# Minibinder designs against a cupredoxin family protein

The target is a cupredoxin family copper-binding protein from Alphaproteobacteria.

Target sequence: MVTVASVTRAAAPPAAAAVRIDNFTFKDPVVTVKPGTTVTWTNGDDIPHTVVSKDGAFKSKVLDTGDRFSFTFAKPGKFGYYCSLHPHMTGTIIVRA

Starting binder: KKFIMLAIKQVGDGPLLQLYMKDNKLYISIVPLESEEKYLKLLKKYLPKDPKKRKIYKKINKETEEFVKKNKNLEEAKKFAKKLGEKYLKELLQ

Computed backbone of the complex, before any changes:
């Protein structure tokens, strides 16, 4: 029997996903999540970046090194995004049940 | 495959104009940073390492600088930088 502190086992955490920004790239450029998932981008570069949706649903401020931006995807769909400072940097969040 | 910096120049007192290459394609963007010197320090490792490409980098920077001295219009500067990058594209891809 492996004992984890039994009363500290919380209810299942809210759905969450992470995207690392590294070397002018969104490292998991295509990420699939369920509706209700919060996606958090973290800038691992020493260069500023942004996370801007193509459809206007979200727009981060400039993210310096270590800064984070989060967005919760409520509805199914495909949501393209990019870095407005470095437009070659693109990614997609796919939301489906 | 590689991110290669080709030009960074402040347009007037405004933002920095940036021309770069990634995966053999040219990109132009506006960087809302205050100092081209500070931004270039961060991008030092992305400057062309090959002597021929460094010479092209210097030409592109000089021509962009000469243009933005005479024309402070950001959209005109972006058009100029695009034409300039395309002029040297074949040499950059060698």
């Amino acid at each position: 029997m492996v004992t984890v502190a039994s009363v500290t086992r919380a209810a299942a955490p809210p759905a969450a996903a992470a995207v690392r920004i590294d070397n002018f790239t969104f490292k998991d450029p295509v990420v699939t999540v369920k509706p209700g998932t919060t996606v958090t981008w973290t800038n691992g570069d020493d260069i500023p970046h942004t996370v801007v949706s193509k459809d206007g649903a979200f727009k981060s401020k400039v993210l310096d090194t270590g800064d984070r931006f989060s967005f919760t995807f409520a509805k199914p769909g495909k949501f393209g995004y990019y870095c407005s400072l470095h437009p070659h940097m693109t990614g997609t969040i796919i939301v489906r049940a | 495959k590689k991110f290669i910096m080709l030009a960074i120049k402040q347009v007037g007192d405004g933002p920095l104009l940036q021309l770069y290459m990634k995966d053999n394609k040219l990109y132009i963007s506006i960087v809302p940073l205050e100092s081209e010197e500070k931004y270039l320090k961060l991008l030092k490792k992305y400057l062309p390492k090959d002597p021929k490409k460094r010479k092209i980098y210097k030409k592109i920077n000089k021509e962009t600088e000469e243009f933005v001295k005479k024309n402070k219009n950001l959209e005109e500067a972006k058009k100029f930088a695009k034409k300039l990058g395309e002029k040297y594209l074949k040499e950059l891809l060698q």

Every structure, gain, loss and neutral result described here is computed rather than measured.

## 1. F3Y + S29M

Q: The starting binder has no reliable pose, so its contacts are unknown. What do F3Y in strand 1 and S29M in strand 3 do?

A: The pair underperforms the start in silico. Its placement is also uncertain, so contacts cannot explain why.

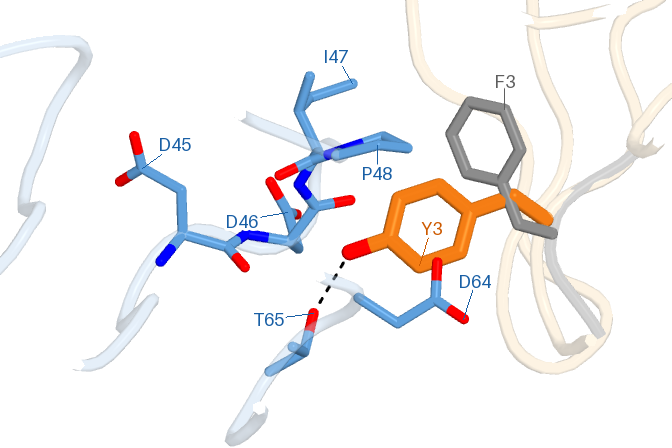
F3Y near target D46, I47 and D64, with the old binder overlaid on the new pose (old side chain gray, new orange, target residues blue). These views use one predicted model apiece and draw its polar contacts as dashes; only those that persist from model to model count as bonds in the text.

## 2. S29Q

Q: How does the start respond to S29Q alone, a longer polar side chain in strand 3?

A: The mutation is predicted to be damaging. Glutamine may fit less well than the small serine, but there is no dependable pose to check.

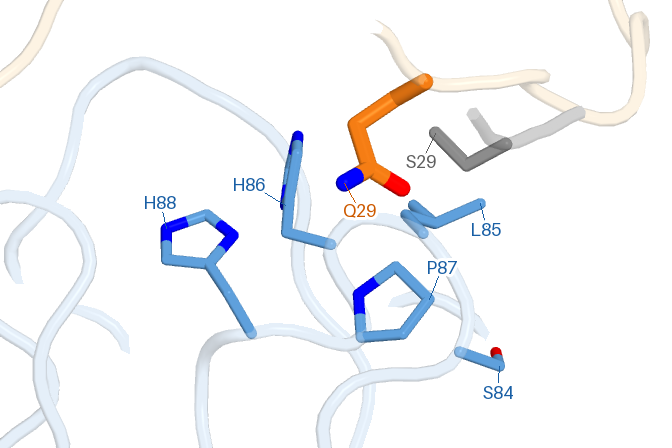
S29Q with target residues S84 through H88.

## 3. Y46L

Q: What happens when Y46L replaces an aromatic ring and its hydroxyl in helix 1?

A: This design underperforms the start in silico. Neither has a settled pose, leaving the cause open.

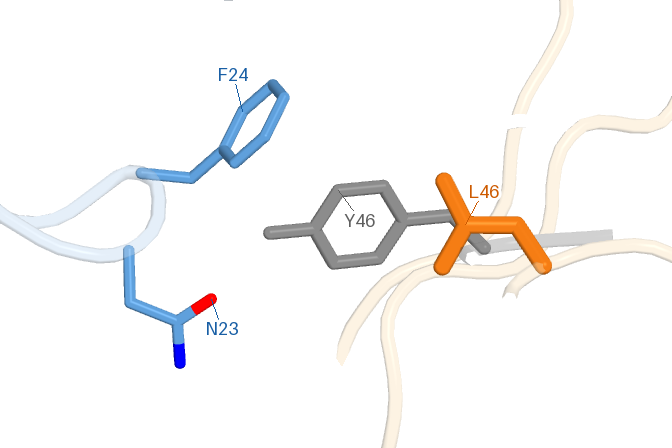
Y46L with target N23 and F24.

## 4. Q18Y + P32V

Q: Q18Y adds a ring to strand 2, and P32V removes a loop proline. How do they fare?

A: Together they are predicted to be damaging relative to the start. The pose remains unresolved, and their effects cannot be separated.

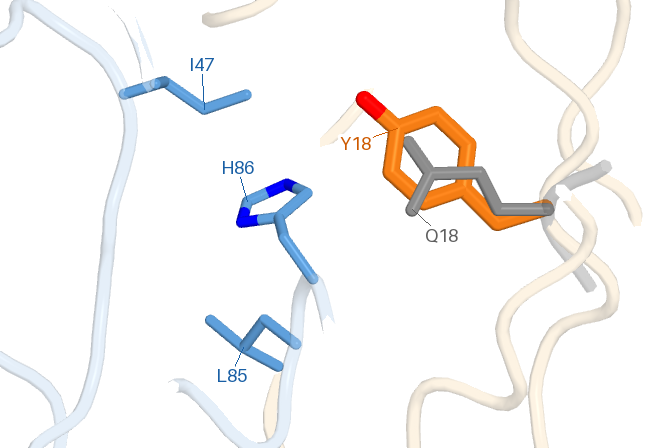
Q18Y with target I47, L85 and H86.

## 5. S29Q + L43E

Q: What if S29Q is joined by L43E, which makes a hydrophobic position in helix 1 acidic?

A: In silico, the combination underperforms the start, with no trustworthy contacts to interpret.

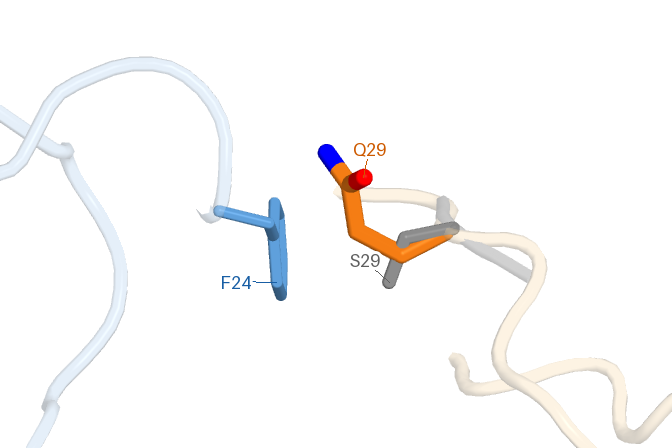
S29Q with target F24, the old binder overlaid on the new pose.

## 6. Y39E

Q: How does Y39E, exchanging a helix 1 aromatic for a negative charge, compare with the start?

A: It is predicted to be damaging. Losing hydrophobic surface could matter, although the pose is too uncertain to show this.

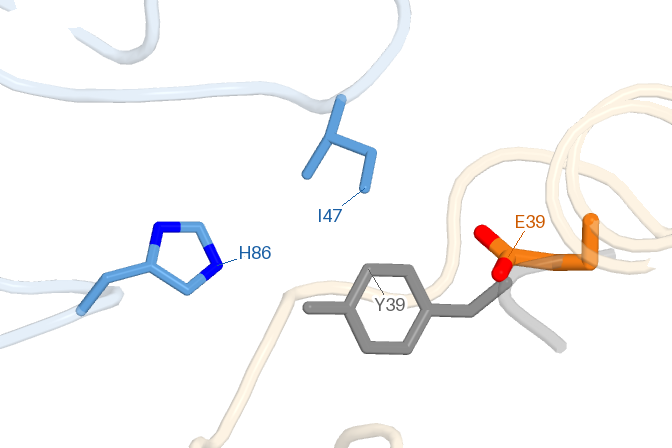
Y39E with target I47 and H86.

## 7. Y20T + S29Q

Q: Y20T shrinks a side chain in strand 2 while S29Q lengthens one in strand 3. What follows?

A: The design underperforms in silico and lacks a reliable pose, so the start remains the best design so far. Because S29Q is unfavorable alone, this says little about Y20T.

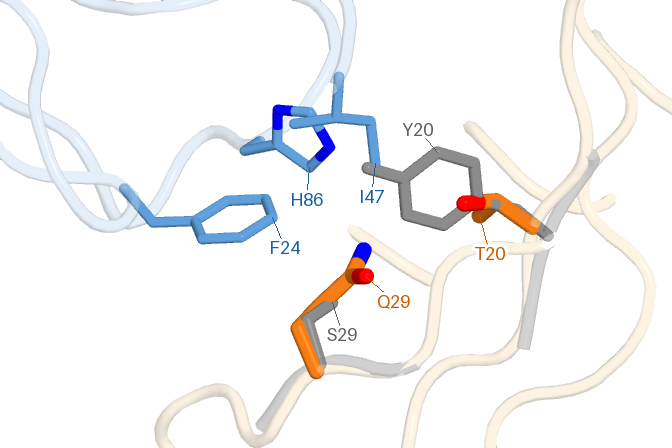
Y20T + S29Q with target F24, I47 and H86, the old binder overlaid on the new pose.

## 8. K1G + S35E

Q: K1G removes the N-terminal lysine side chain, and S35E adds an acid to helix 1. Neither old residue has known contacts. What is their joint effect?

A: The pair outperforms the start by a wide margin in silico, and both mutations carry forward. The model now places the binder confidently. Binder E35 rests against target V62, while binder G1 makes no lasting contact. E35 also lies near the like charge of target D64, so the contacts do not readily explain the gain, and neither mutation can take sole credit.

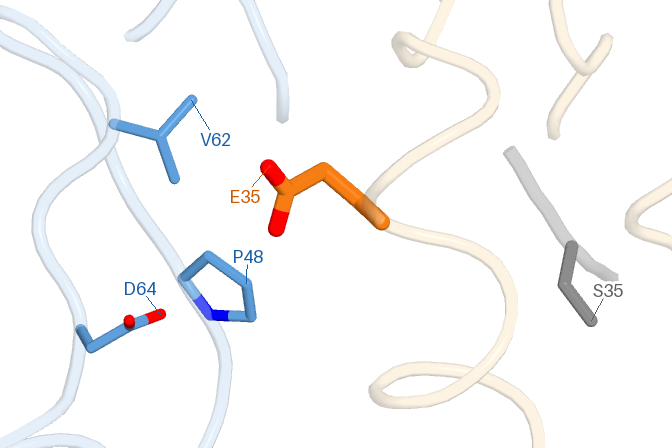
S35E with target P48, V62 and D64, the old binder overlaid on the new pose.

## 9. Y27S + V31F

Q: In strand 3, binder Y27 lies against target H88, and binder V31 grazes target L85. What does Y27S + V31F do?

A: It is predicted to be severely damaging, and design 8 stays ahead. The defined pose disappears, perhaps because serine cannot replace the ring's packing, phenylalanine crowds its surroundings, or both.

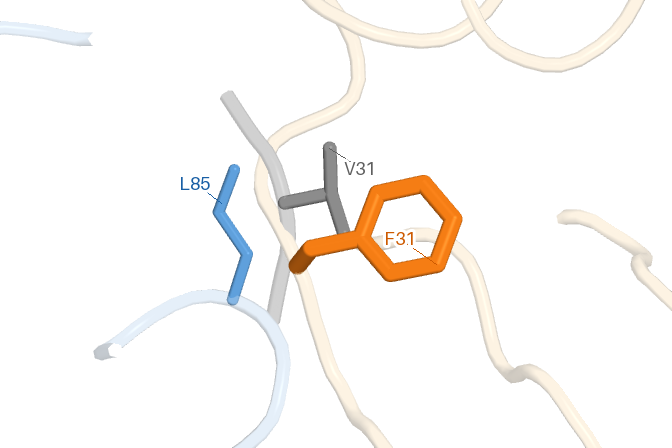
V31F with target L85.

## 10. F3W + K38R

Q: Binder F3 touches target F24 and H86. Binder K38, in helix 1, meets target P48 and forms a salt bridge with target D64. How does F3W + K38R fare?

A: It greatly underperforms the best design so far in silico, and its placement becomes uncertain. Both mutations preserve chemical class, which suggests that size or shape matters at one or both positions.

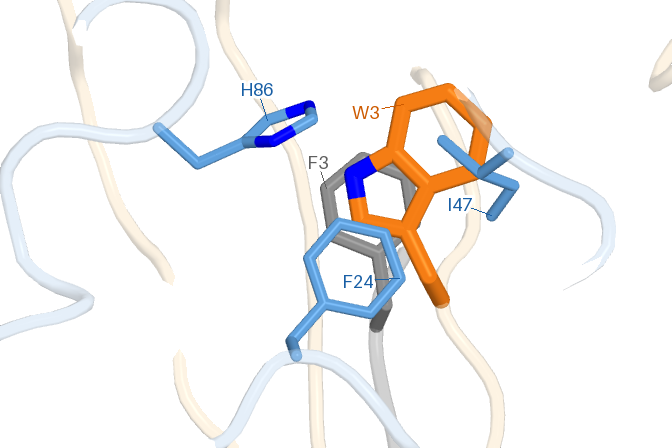
F3W with target F24, I47 and H86.

## 11. L42H

Q: Binder L42, in helix 1, sits against target D46 and I47. What comes of L42H?

A: The mutation is predicted to be advantageous and is kept. Histidine gives up the contact with target I47 but still touches target D46 and now hydrogen-bonds to it. A hydrogen-bond donor probably suits this carboxylate better than leucine does. Elsewhere, binder Y46 gains contact with target D46, and binder Y20 loses contact with target P87.

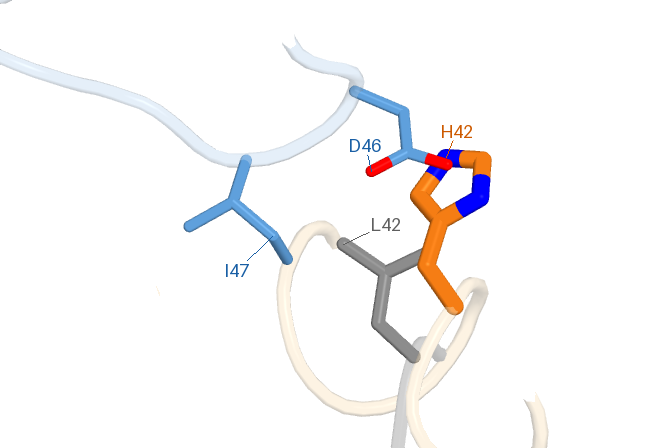
L42H with target D46 and I47.

## 12. K22F + K38V

Q: Binder K22, in strand 2, contacts target F24 and H88, while binder K38 now touches only target P48. What happens with K22F + K38V?

A: This design outperforms design 11 in silico and becomes the best design so far. Both new side chains keep the same partners. Phenylalanine plausibly matches the two target rings better than lysine, though the mutations are tested together. Binder G1 also gains a backbone hydrogen bond to target N23, while binder P32 loses contact with target L85.

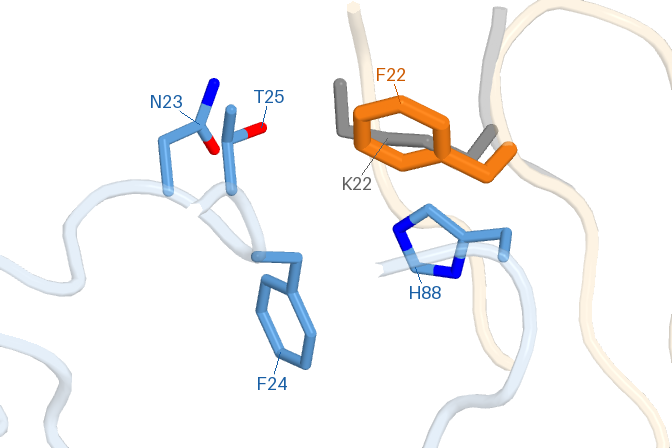
K22F with target N23, F24, T25 and H88.

## 13. Y46Q

Q: Binder Y46 nestles against target F24, D46 and I47 and hydrogen-bonds to that aspartate. What is the effect of Y46Q?

A: The change is predicted to be highly damaging. Glutamine makes no stable target contact, and binder H42 loses its packing against target D46. Tyrosine's reach and broad ring appear to support this whole patch.

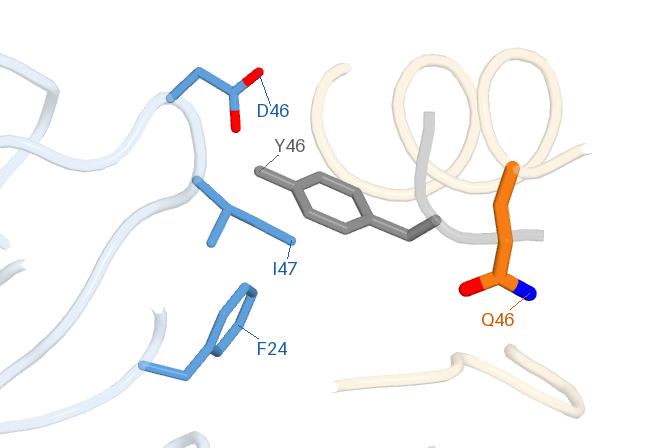
Y46Q with target F24, D46 and I47.

## 14. F3T

Q: F3T puts a small polar residue where the binder's ring meets target F24 and H86. How does it compare?

A: It underperforms design 12 in silico. Threonine still touches target F24 but no longer target H86, probably because it is too short. A new contact between binder M5 and target F24 apparently does not compensate.

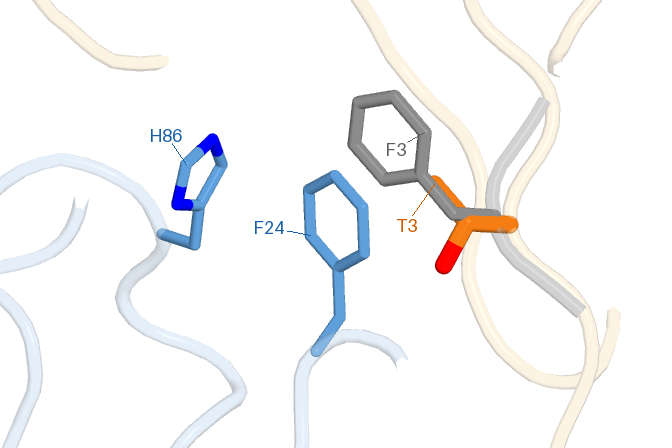
F3T with target F24 and H86.

## 15. F3W + F22N

Q: Binder F3 and F22 share target F24 and touch target H86 and H88, respectively. What does F3W + F22N change?

A: The pair is predicted to be strongly damaging, leaving no dependable pose. Tryptophan may be too bulky, as is possible in design 10, and asparagine removes a ring. Neither is tested alone.

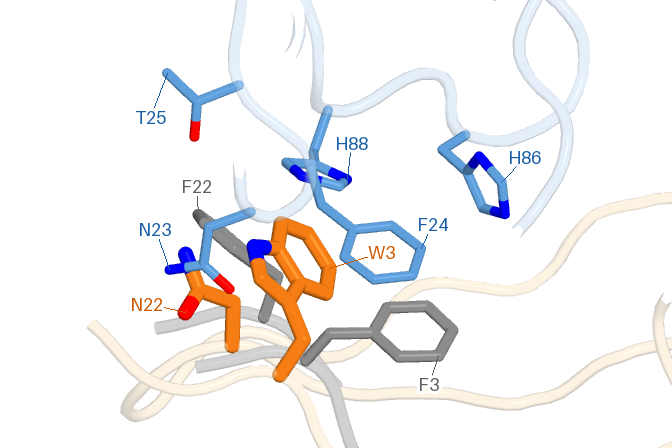
F3W + F22N with target F24, H86 and H88, the variant overlaid on the earlier design's pose.

## 16. V38K + K55E

Q: Binder V38 touches target P48, whereas binder K55, in helix 2, has no persistent target contact. What results from V38K + K55E?

A: The pair is predicted to be tolerated, roughly matching design 12, and is not carried forward. The restored lysine contacts target P48 and D64, forming a salt bridge with the latter, while the glutamate finds no steady partner. This hints that K22F drives the gain in design 12, although K55E could mask an effect.

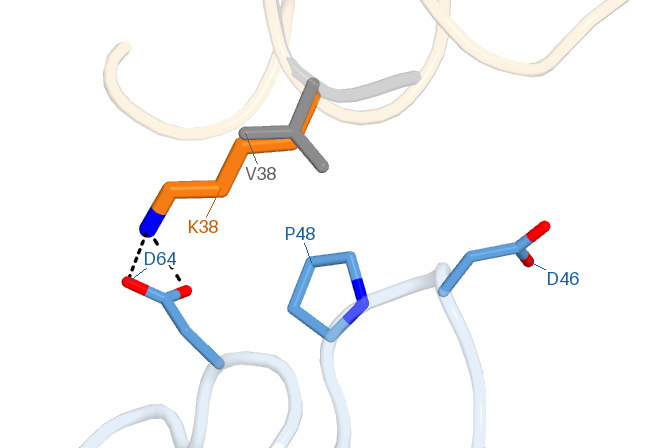
V38K with target D46, P48 and D64.

## 17. Q18R + F22S

Q: Binder Q18 hydrogen-bonds to the backbone of target L85, and binder F22 leans on target F24 and H88. How does Q18R + F22S perform?

A: It underperforms the best design so far by a large margin in silico, and the pose becomes unreliable. Lost aromatic packing, a disrupted hydrogen bond or both could be responsible.

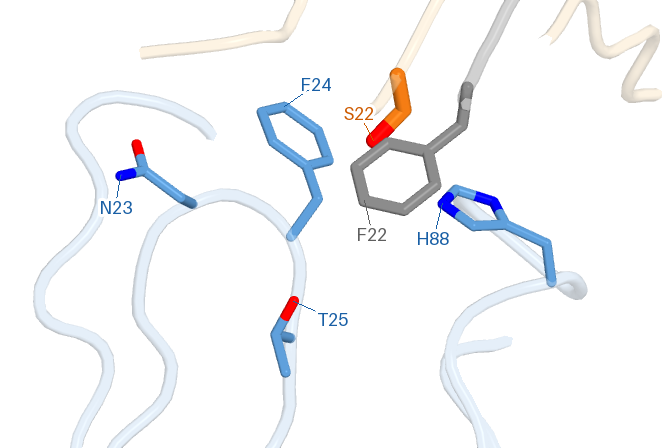
F22S with target N23, F24, T25 and H88.

## What the predictions favor

The best design overall is design 12, which carries K1G + K22F + S35E + K38V + L42H and far outperforms the start in silico.

Final binder: GKFIMLAIKQVGDGPLLQLYMFDNKLYISIVPLEEEEVYLKHLKKYLPKDPKKRKIYKKINKETEEFVKKNKNLEEAKKFAKKLGEKYLKELLQ

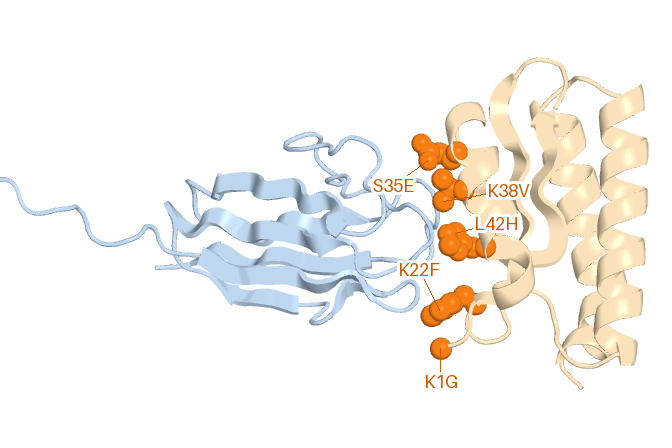
The final complex, with the target pale blue, the binder pale orange and side chains that differ from the start as orange spheres.

The predictions favor aromatic side chains against a site made mostly of target loops. From the binder's strands, F3, Y20, F22 and Y27 together cover target F24, H86, P87 and H88, with Y20 also hydrogen-bonding to target H88. Polar binder residues Q18 and S29 hydrogen-bond to the backbone of target L85.

From helix 1, binder Y39 packs against target I47 and P48 and hydrogen-bonds to target H86, while binder Y46 spans target F24, D46 and I47. Target D46 appears to prefer polar partners, receiving hydrogen bonds from binder H42 and Y46 and a salt bridge from binder K45. Binder position 38 accepts valine or lysine. Binder G1 and E35 are favored as a pair, for reasons that remain unclear.

Single mutations argue against replacing the binder's rings at positions 3, 39 and 46 with the non-aromatic residues tried, or lengthening S29 to glutamine. Paired mutations suggest, less firmly, avoiding tryptophan at binder position 3 and small polar residues at 22 and 27.